The target is an XRE family transcriptional regulator with the sequence: MTEKTIFDRLDAYIKSNYVEEAIDFICDEVTDHTQDDPDDPFTMVSESVSCRAVTDSDLELLDEDMEETFQDVLLGFLKSKGIKEDSDLANKIPIDRNLLTKIRENADFVPIKNLVILLGLGLELNREEMDLLLRSARYRLSRSHKDELVVAFCVENKIYDVKLIDQLLDDQELPLITQRI

The starting design is a 67-residue minibinder with the sequence: SRPLRMFYKFIKNMTIKELKQEATQLMFEVIYYFEQGDKERQMLYLMEYMITTQLIELKEREEAANQ

The site combines nonpolar patches with clusters of charge. Binder helix 1 lies against target Leu62, Leu132 and nearby acidic residues. Helix 2 reaches from target Phe42 and Val45 to a basic loop carrying Arg140 and Arg143, while helix 3 follows the target from Val49 to Leu62. All structures and binding effects described here, however plausible, are computed predictions and not measurements.

The first candidate, K9R, replaces a helix 1 lysine that forms a salt bridge with target Glu67. It is predicted to bind much more tightly and becomes the running best. Binder Arg9 trades the salt bridge for a hydrogen bond to the backbone of target Glu68, and binder Gln25 and Glu29 gain polar contacts elsewhere. The longer side chain and its guanidinium group probably suit the exposed backbone of this target loop.

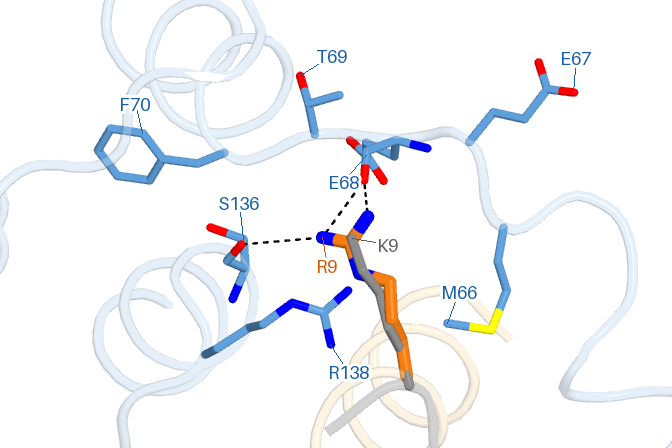
K9R is shown near target Met66, Glu67 and Glu68, with the old side chain in gray, the new one in orange and target residues in blue. Here and below, any dashes link polar atoms that lie close in one sampled model; the description keeps to bonds found in a majority of the models.

R41E, E48Q and L58F are then made together in helix 3. Binder Arg41 pairs with target Glu128 and binder Glu48 with target Arg135, while binder Leu58 only grazes target Asp56 and Leu59. The predicted effect is strongly negative. The new Glu41 sets a negative charge beside target Glu128, Gln48 holds target Arg135 by a hydrogen bond alone, and Phe58 remains peripheral. Repulsion and lost charge pairing are likely causes, though their shares cannot be separated.

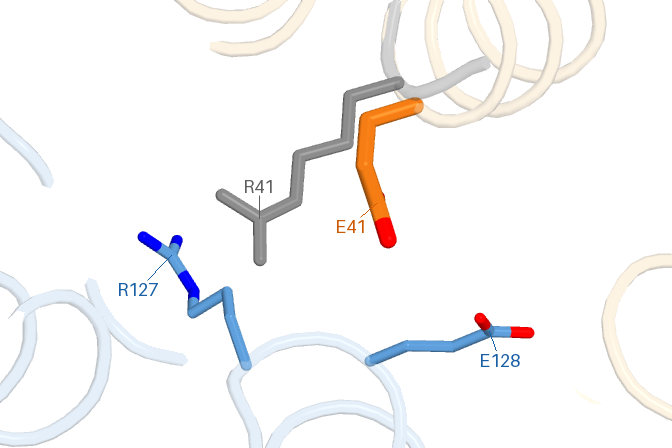
R41E is shown beside target Arg127 and Glu128.

The next candidate combines M6V, Q42L and I51W. The binder's methionine rests against target Glu68, Leu132 and Ser136, its glutamine hydrogen-bonds to target Ser48 and the Val45 backbone, and its isoleucine meets target Val54 and Leu62. These replacements are predicted to weaken binding greatly. No reliable placement of the binder emerges, so altered packing and lost hydrogen bonds are only possible explanations.

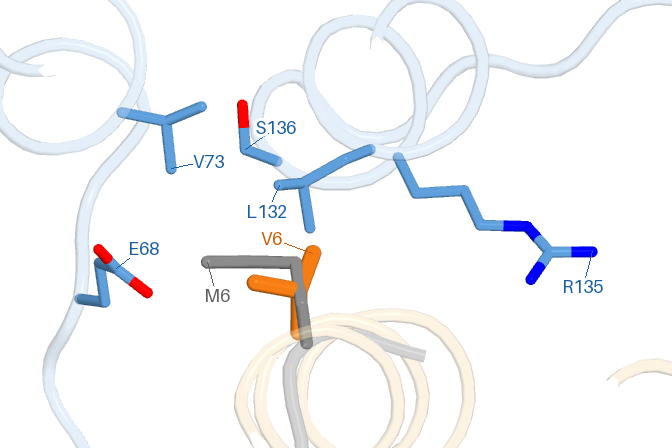
M6V is drawn among target Glu68, Val73, Leu132 and Ser136.

Q25E places a charge in helix 2, where the glutamine hydrogen-bonds to target Ser144 and the Arg143 backbone. This candidate is predicted to bind far more weakly, and its position on the target is uncertain. Glutamate cannot donate hydrogen bonds as the amide can, which may matter among these neighbours, but there are no dependable contacts to confirm it.

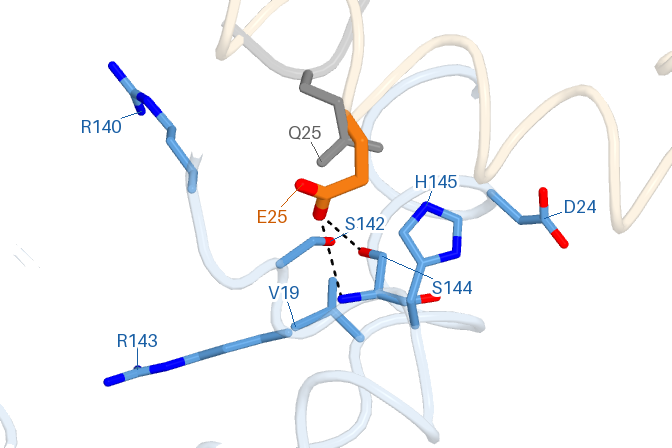
Q25E is shown with target Arg140, Ser142, Arg143 and Ser144.

E48I and L55Q alter a binder glutamate paired with target Arg135 and a binder leucine lying against target Leu59. The predicted effect is large and negative, with no trustworthy model of the complex. Isoleucine cannot form the salt bridge, and glutamine is a less natural partner for a leucine, so either could be responsible.

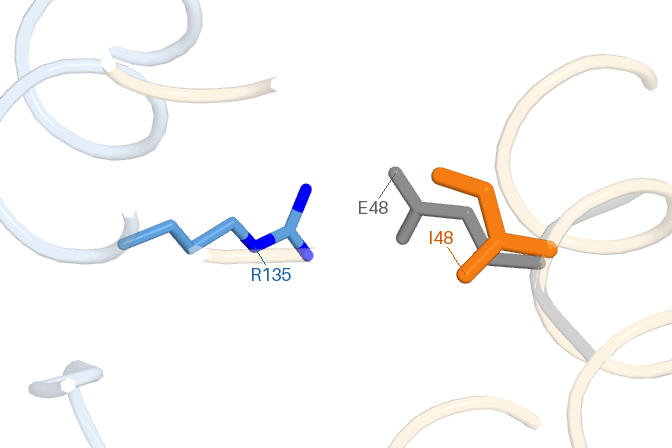
E48I is shown near target Arg135, with the variant laid onto the earlier design's pose.

M6T and E22Y change the binder methionine that touches target Glu68, Leu132 and Ser136 and the binder glutamate that pairs with target Arg140. Together they are predicted to weaken binding severely, and the bound arrangement is unresolved. Both candidates that shorten binder Met6 to a β-branched residue fare poorly, suggesting that its reach matters, although neither tests it alone.

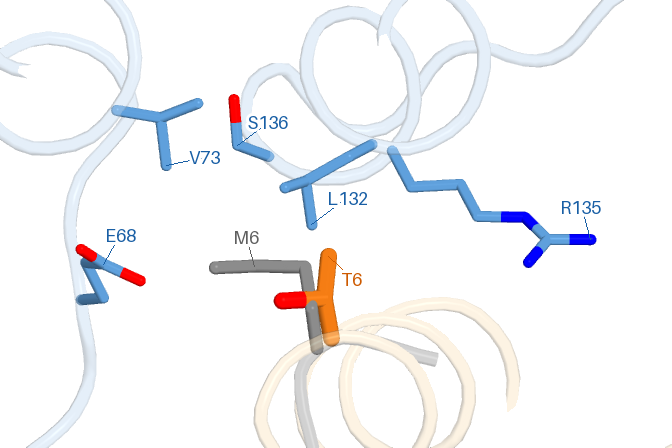
M6T is drawn with target Glu68, Leu132, Arg135 and Ser136.

Q25E returns alongside E29D and I31M, all in helix 2. Beforehand, binder Gln25 bonds to target Arg143 and Ser144, binder Glu29 pairs with target Arg127 and Arg143, and binder Ile31 just brushes target Val45. The candidate is predicted to bind more tightly, and all three replacements join K9R in the running best.

The new Glu25 forms a salt bridge with target Arg140 and hydrogen bonds to target Ser142 and the Arg143 backbone. The aspartate keeps only the pairing with target Arg143, and the methionine settles against target Phe42 and Val45. Since Q25E alone is unfavorable, its effect depends on context. Perhaps the shorter acid at position 29, or the added packing at 31, lets the glutamate seat against the basic loop.

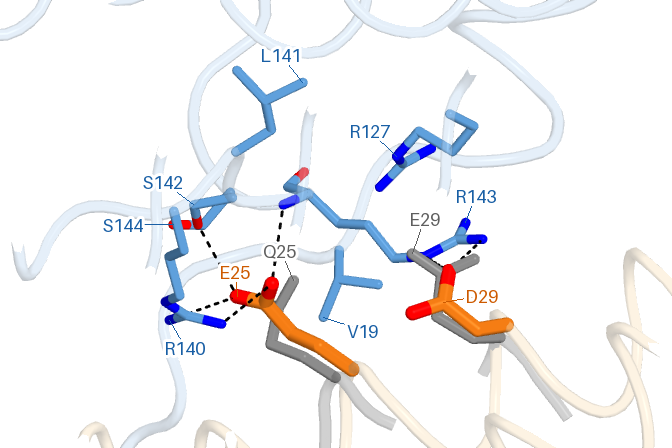
Q25E and E29D are shown with target Arg127, Arg140, Ser142 and Arg143.

E22M and R41N each remove a binder charge, the first paired with target Arg140 and the second with target Glu128. The predicted effect is positive, and both are carried into the running best. The methionine still lies along target Arg140, whereas the asparagine scarcely reaches target Glu128. Binder Asp29 gains a salt bridge with target Arg127. With binder Glu25 already pairing with target Arg140, an acid at position 22 may be redundant, though neither replacement can be credited alone.

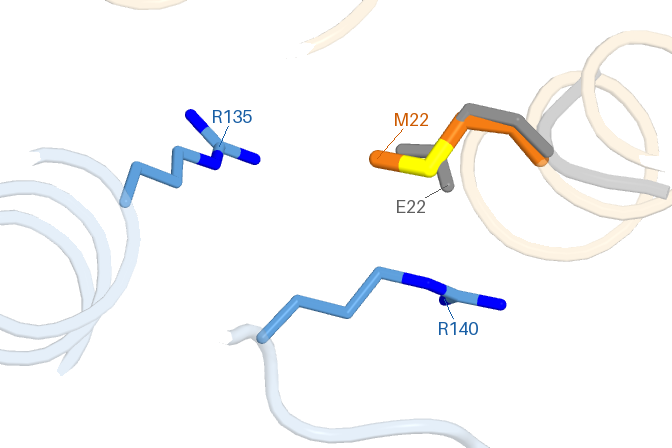
E22M is drawn beside target Arg135 and Arg140.

Y8Q and Y32F replace binder tyrosines, the first lying against target Leu59, Leu62 and Asp63, the second against target Tyr13 and Glu156. The pair is predicted to weaken binding sharply, and the binder cannot be placed with confidence. Removing the ring from the target's leucines is the larger chemical change, but the lost hydroxyl at position 32 could also contribute.

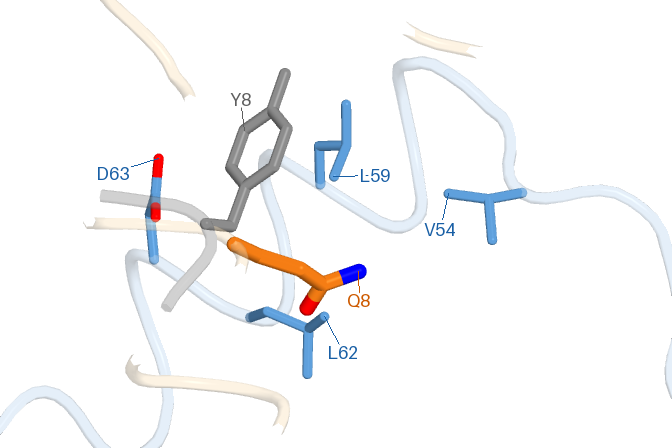
Y8Q is shown with target Val54, Leu59, Leu62 and Asp63.

R61Y exchanges the helix 3 arginine that forms a salt bridge with target Asp56. The candidate is predicted to bind much more weakly. The tyrosine finds no lasting contact, and salt bridges from binder Lys20 to target Asp28 and from binder Asp29 to target Arg127 also disappear. The original charge pair probably anchors the end of the helix and helps orient the whole binder.

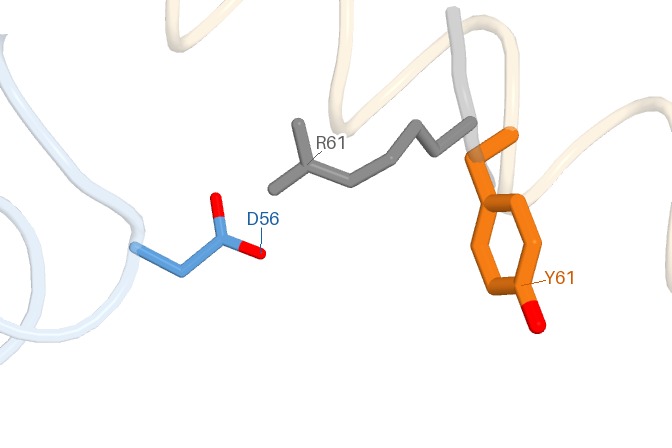
R61Y is drawn next to target Asp56.

Another candidate carries P3K, F7Y and E25L. Binder Pro3 lightly touches target Glu128 and Leu132, binder Phe7 rests on target Arg135, and binder Glu25 bonds to target Arg140, Ser142 and Arg143. Its predicted effect is strongly negative. The lysine gains a salt bridge with target Glu128 and the tyrosine keeps the ring's contact, but the leucine touches only target Val19. Loss of the polar network at position 25 is the likeliest cause, though it is not isolated.

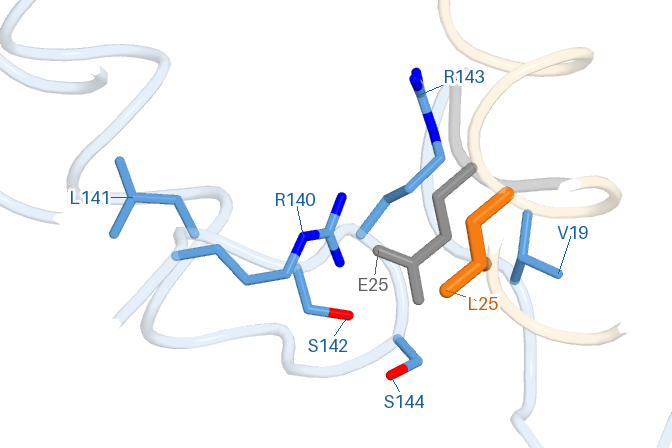
E25L is shown with target Val19, Arg140, Ser142 and Arg143.

L58R replaces a binder leucine that skims target Asp56 and Leu59. Predicted binding is essentially unchanged, and the replacement is not kept. The arginine lies against target Asp56 and pairs with target Glu60. At the rim of the interface, such a salt bridge may only repay the cost of desolvating and ordering a flexible side chain.

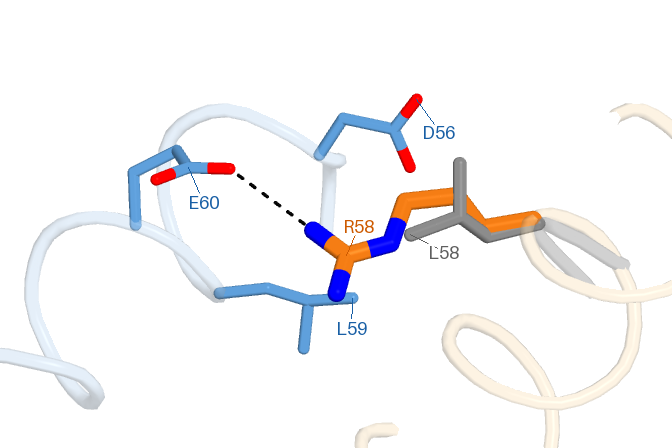
L58R is drawn near target Asp56, Leu59 and Glu60.

Q42M and T53H affect a binder glutamine that hydrogen-bonds to target Ser48 and the Val45 backbone, and a binder threonine with no persistent target contact. The predicted effect is about neutral, so the running best stands. The methionine makes a nonpolar contact with target Val45, and the histidine hydrogen-bonds to the backbone of target Thr31. These gains may roughly offset the glutamine's lost bonds.

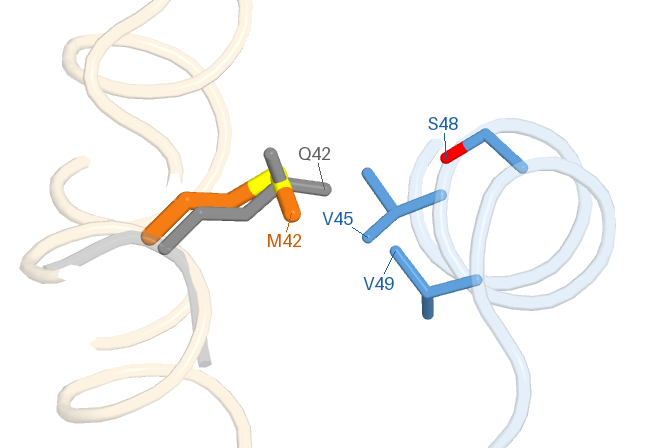
Q42M is shown beside target Val45, Ser48 and Val49.

F34Y adds a hydroxyl to the helix 2 ring that covers target Met44 and Val45. This candidate is predicted to bind about as tightly as the running best and is not adopted. The tyrosine preserves those contacts and also reaches target Ser48, suggesting that the ring does the useful work.

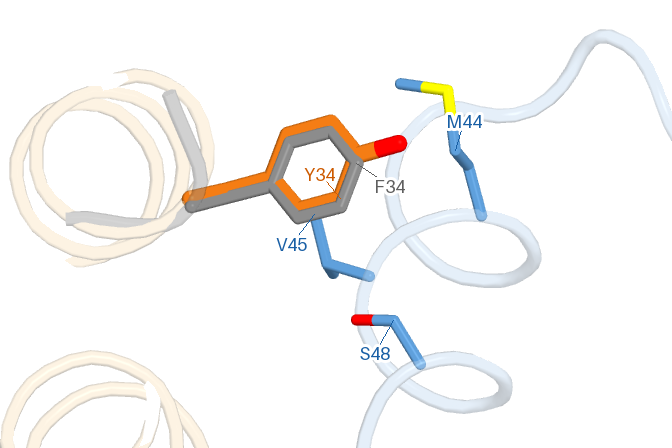
F34Y is drawn against target Met44, Val45 and Ser48.

Q54S shortens a helix 3 glutamine that touches target Val54, Thr55 and Leu59 and hydrogen-bonds to target Asp56. Little change in binding is predicted, and the glutamine stays. The serine hydrogen-bonds to the backbone of target Val54 and still meets target Leu59, so one polar contact appears to stand in for another.

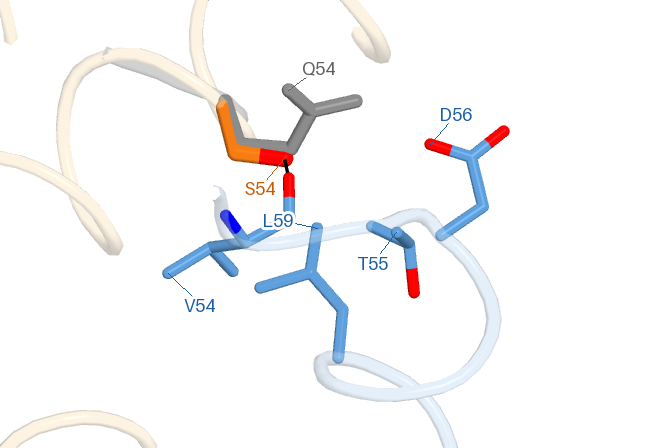
Q54S is shown with target Val54, Thr55, Asp56 and Leu59.

F10D and I51A replace a binder ring lying against target Arg135, Arg138, Tyr139 and Arg140, and the binder isoleucine beside target Val54 and Leu62. They are predicted to weaken binding greatly. The aspartate pairs with target Arg138 but gives up the ring's broad contact, the alanine makes no stable contact, and the binder shifts on the target. A new salt bridge seems unable to compensate for the packing lost across both positions.

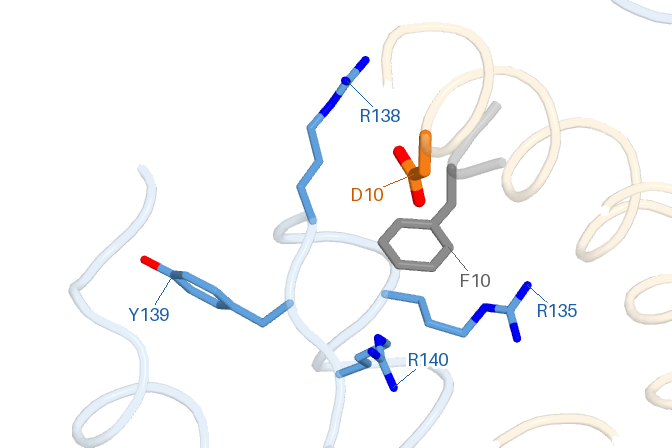
F10D is drawn among target Arg135, Arg138, Tyr139 and Arg140.

I51Y changes only the binder isoleucine that meets target Val54 and Leu62. The candidate is predicted to bind far more weakly. The tyrosine touches the same residues, so the local contacts do not explain the result. Elsewhere, binder Lys20 loses its salt bridge with target Asp28 and binder Val30 leaves target Val45, hinting that the larger ring disturbs the overall fit. A need for intermediate size would also agree with the tryptophan and alanine candidates.

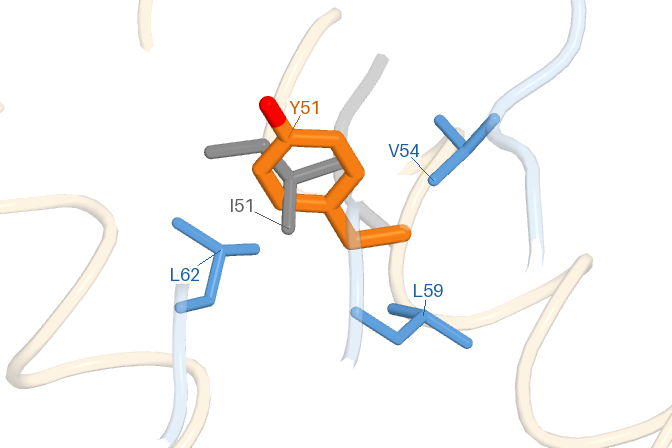
I51Y is shown with target Val54, Leu59 and Leu62.

The best design overall carries K9R, E22M, Q25E, E29D, I31M and R41N. Its interface is modelled with confidence, and it is predicted to bind much more tightly than the starting design. Its sequence is: SRPLRMFYRFIKNMTIKELKQMATELMFDVMYYFEQGDKENQMLYLMEYMITTQLIELKEREEAANQ

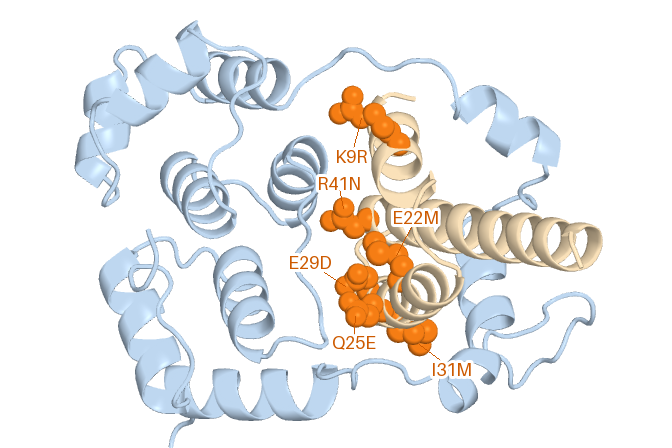
The whole final complex is shown with the target in pale blue, the binder in pale orange and the side chains that differ from the start as orange spheres.

Against this target, the predictions favor closely fitted nonpolar side chains flanked by well-placed polar ones. In binder helix 1, the clearest preference is for Arg9, which bonds to the backbone of target Met66 and Glu68. Combined replacements also suggest keeping a long methionine at position 6 and aromatic rings at 8 and 10. In helix 2, the predictions favor Glu25 and Asp29 facing the target's arginines, introduced together with Met31, and then Met22, introduced with Asn41 in helix 3. That helix is best served by a medium-sized aliphatic residue at 51, arginine at 61 opposite target Asp56 and, less certainly, glutamate at 48 opposite target Arg135.

Binder positions 34, 42, 53, 54 and 58 accept some variation with no predicted gain. The predictions argue against a bulky ring at 51, removing the charge at 61 and introducing Glu25 on its own. More tentatively, they also disfavor a nonpolar residue at 25, an acid facing target Glu128, and any trade of broad packing for an isolated salt bridge.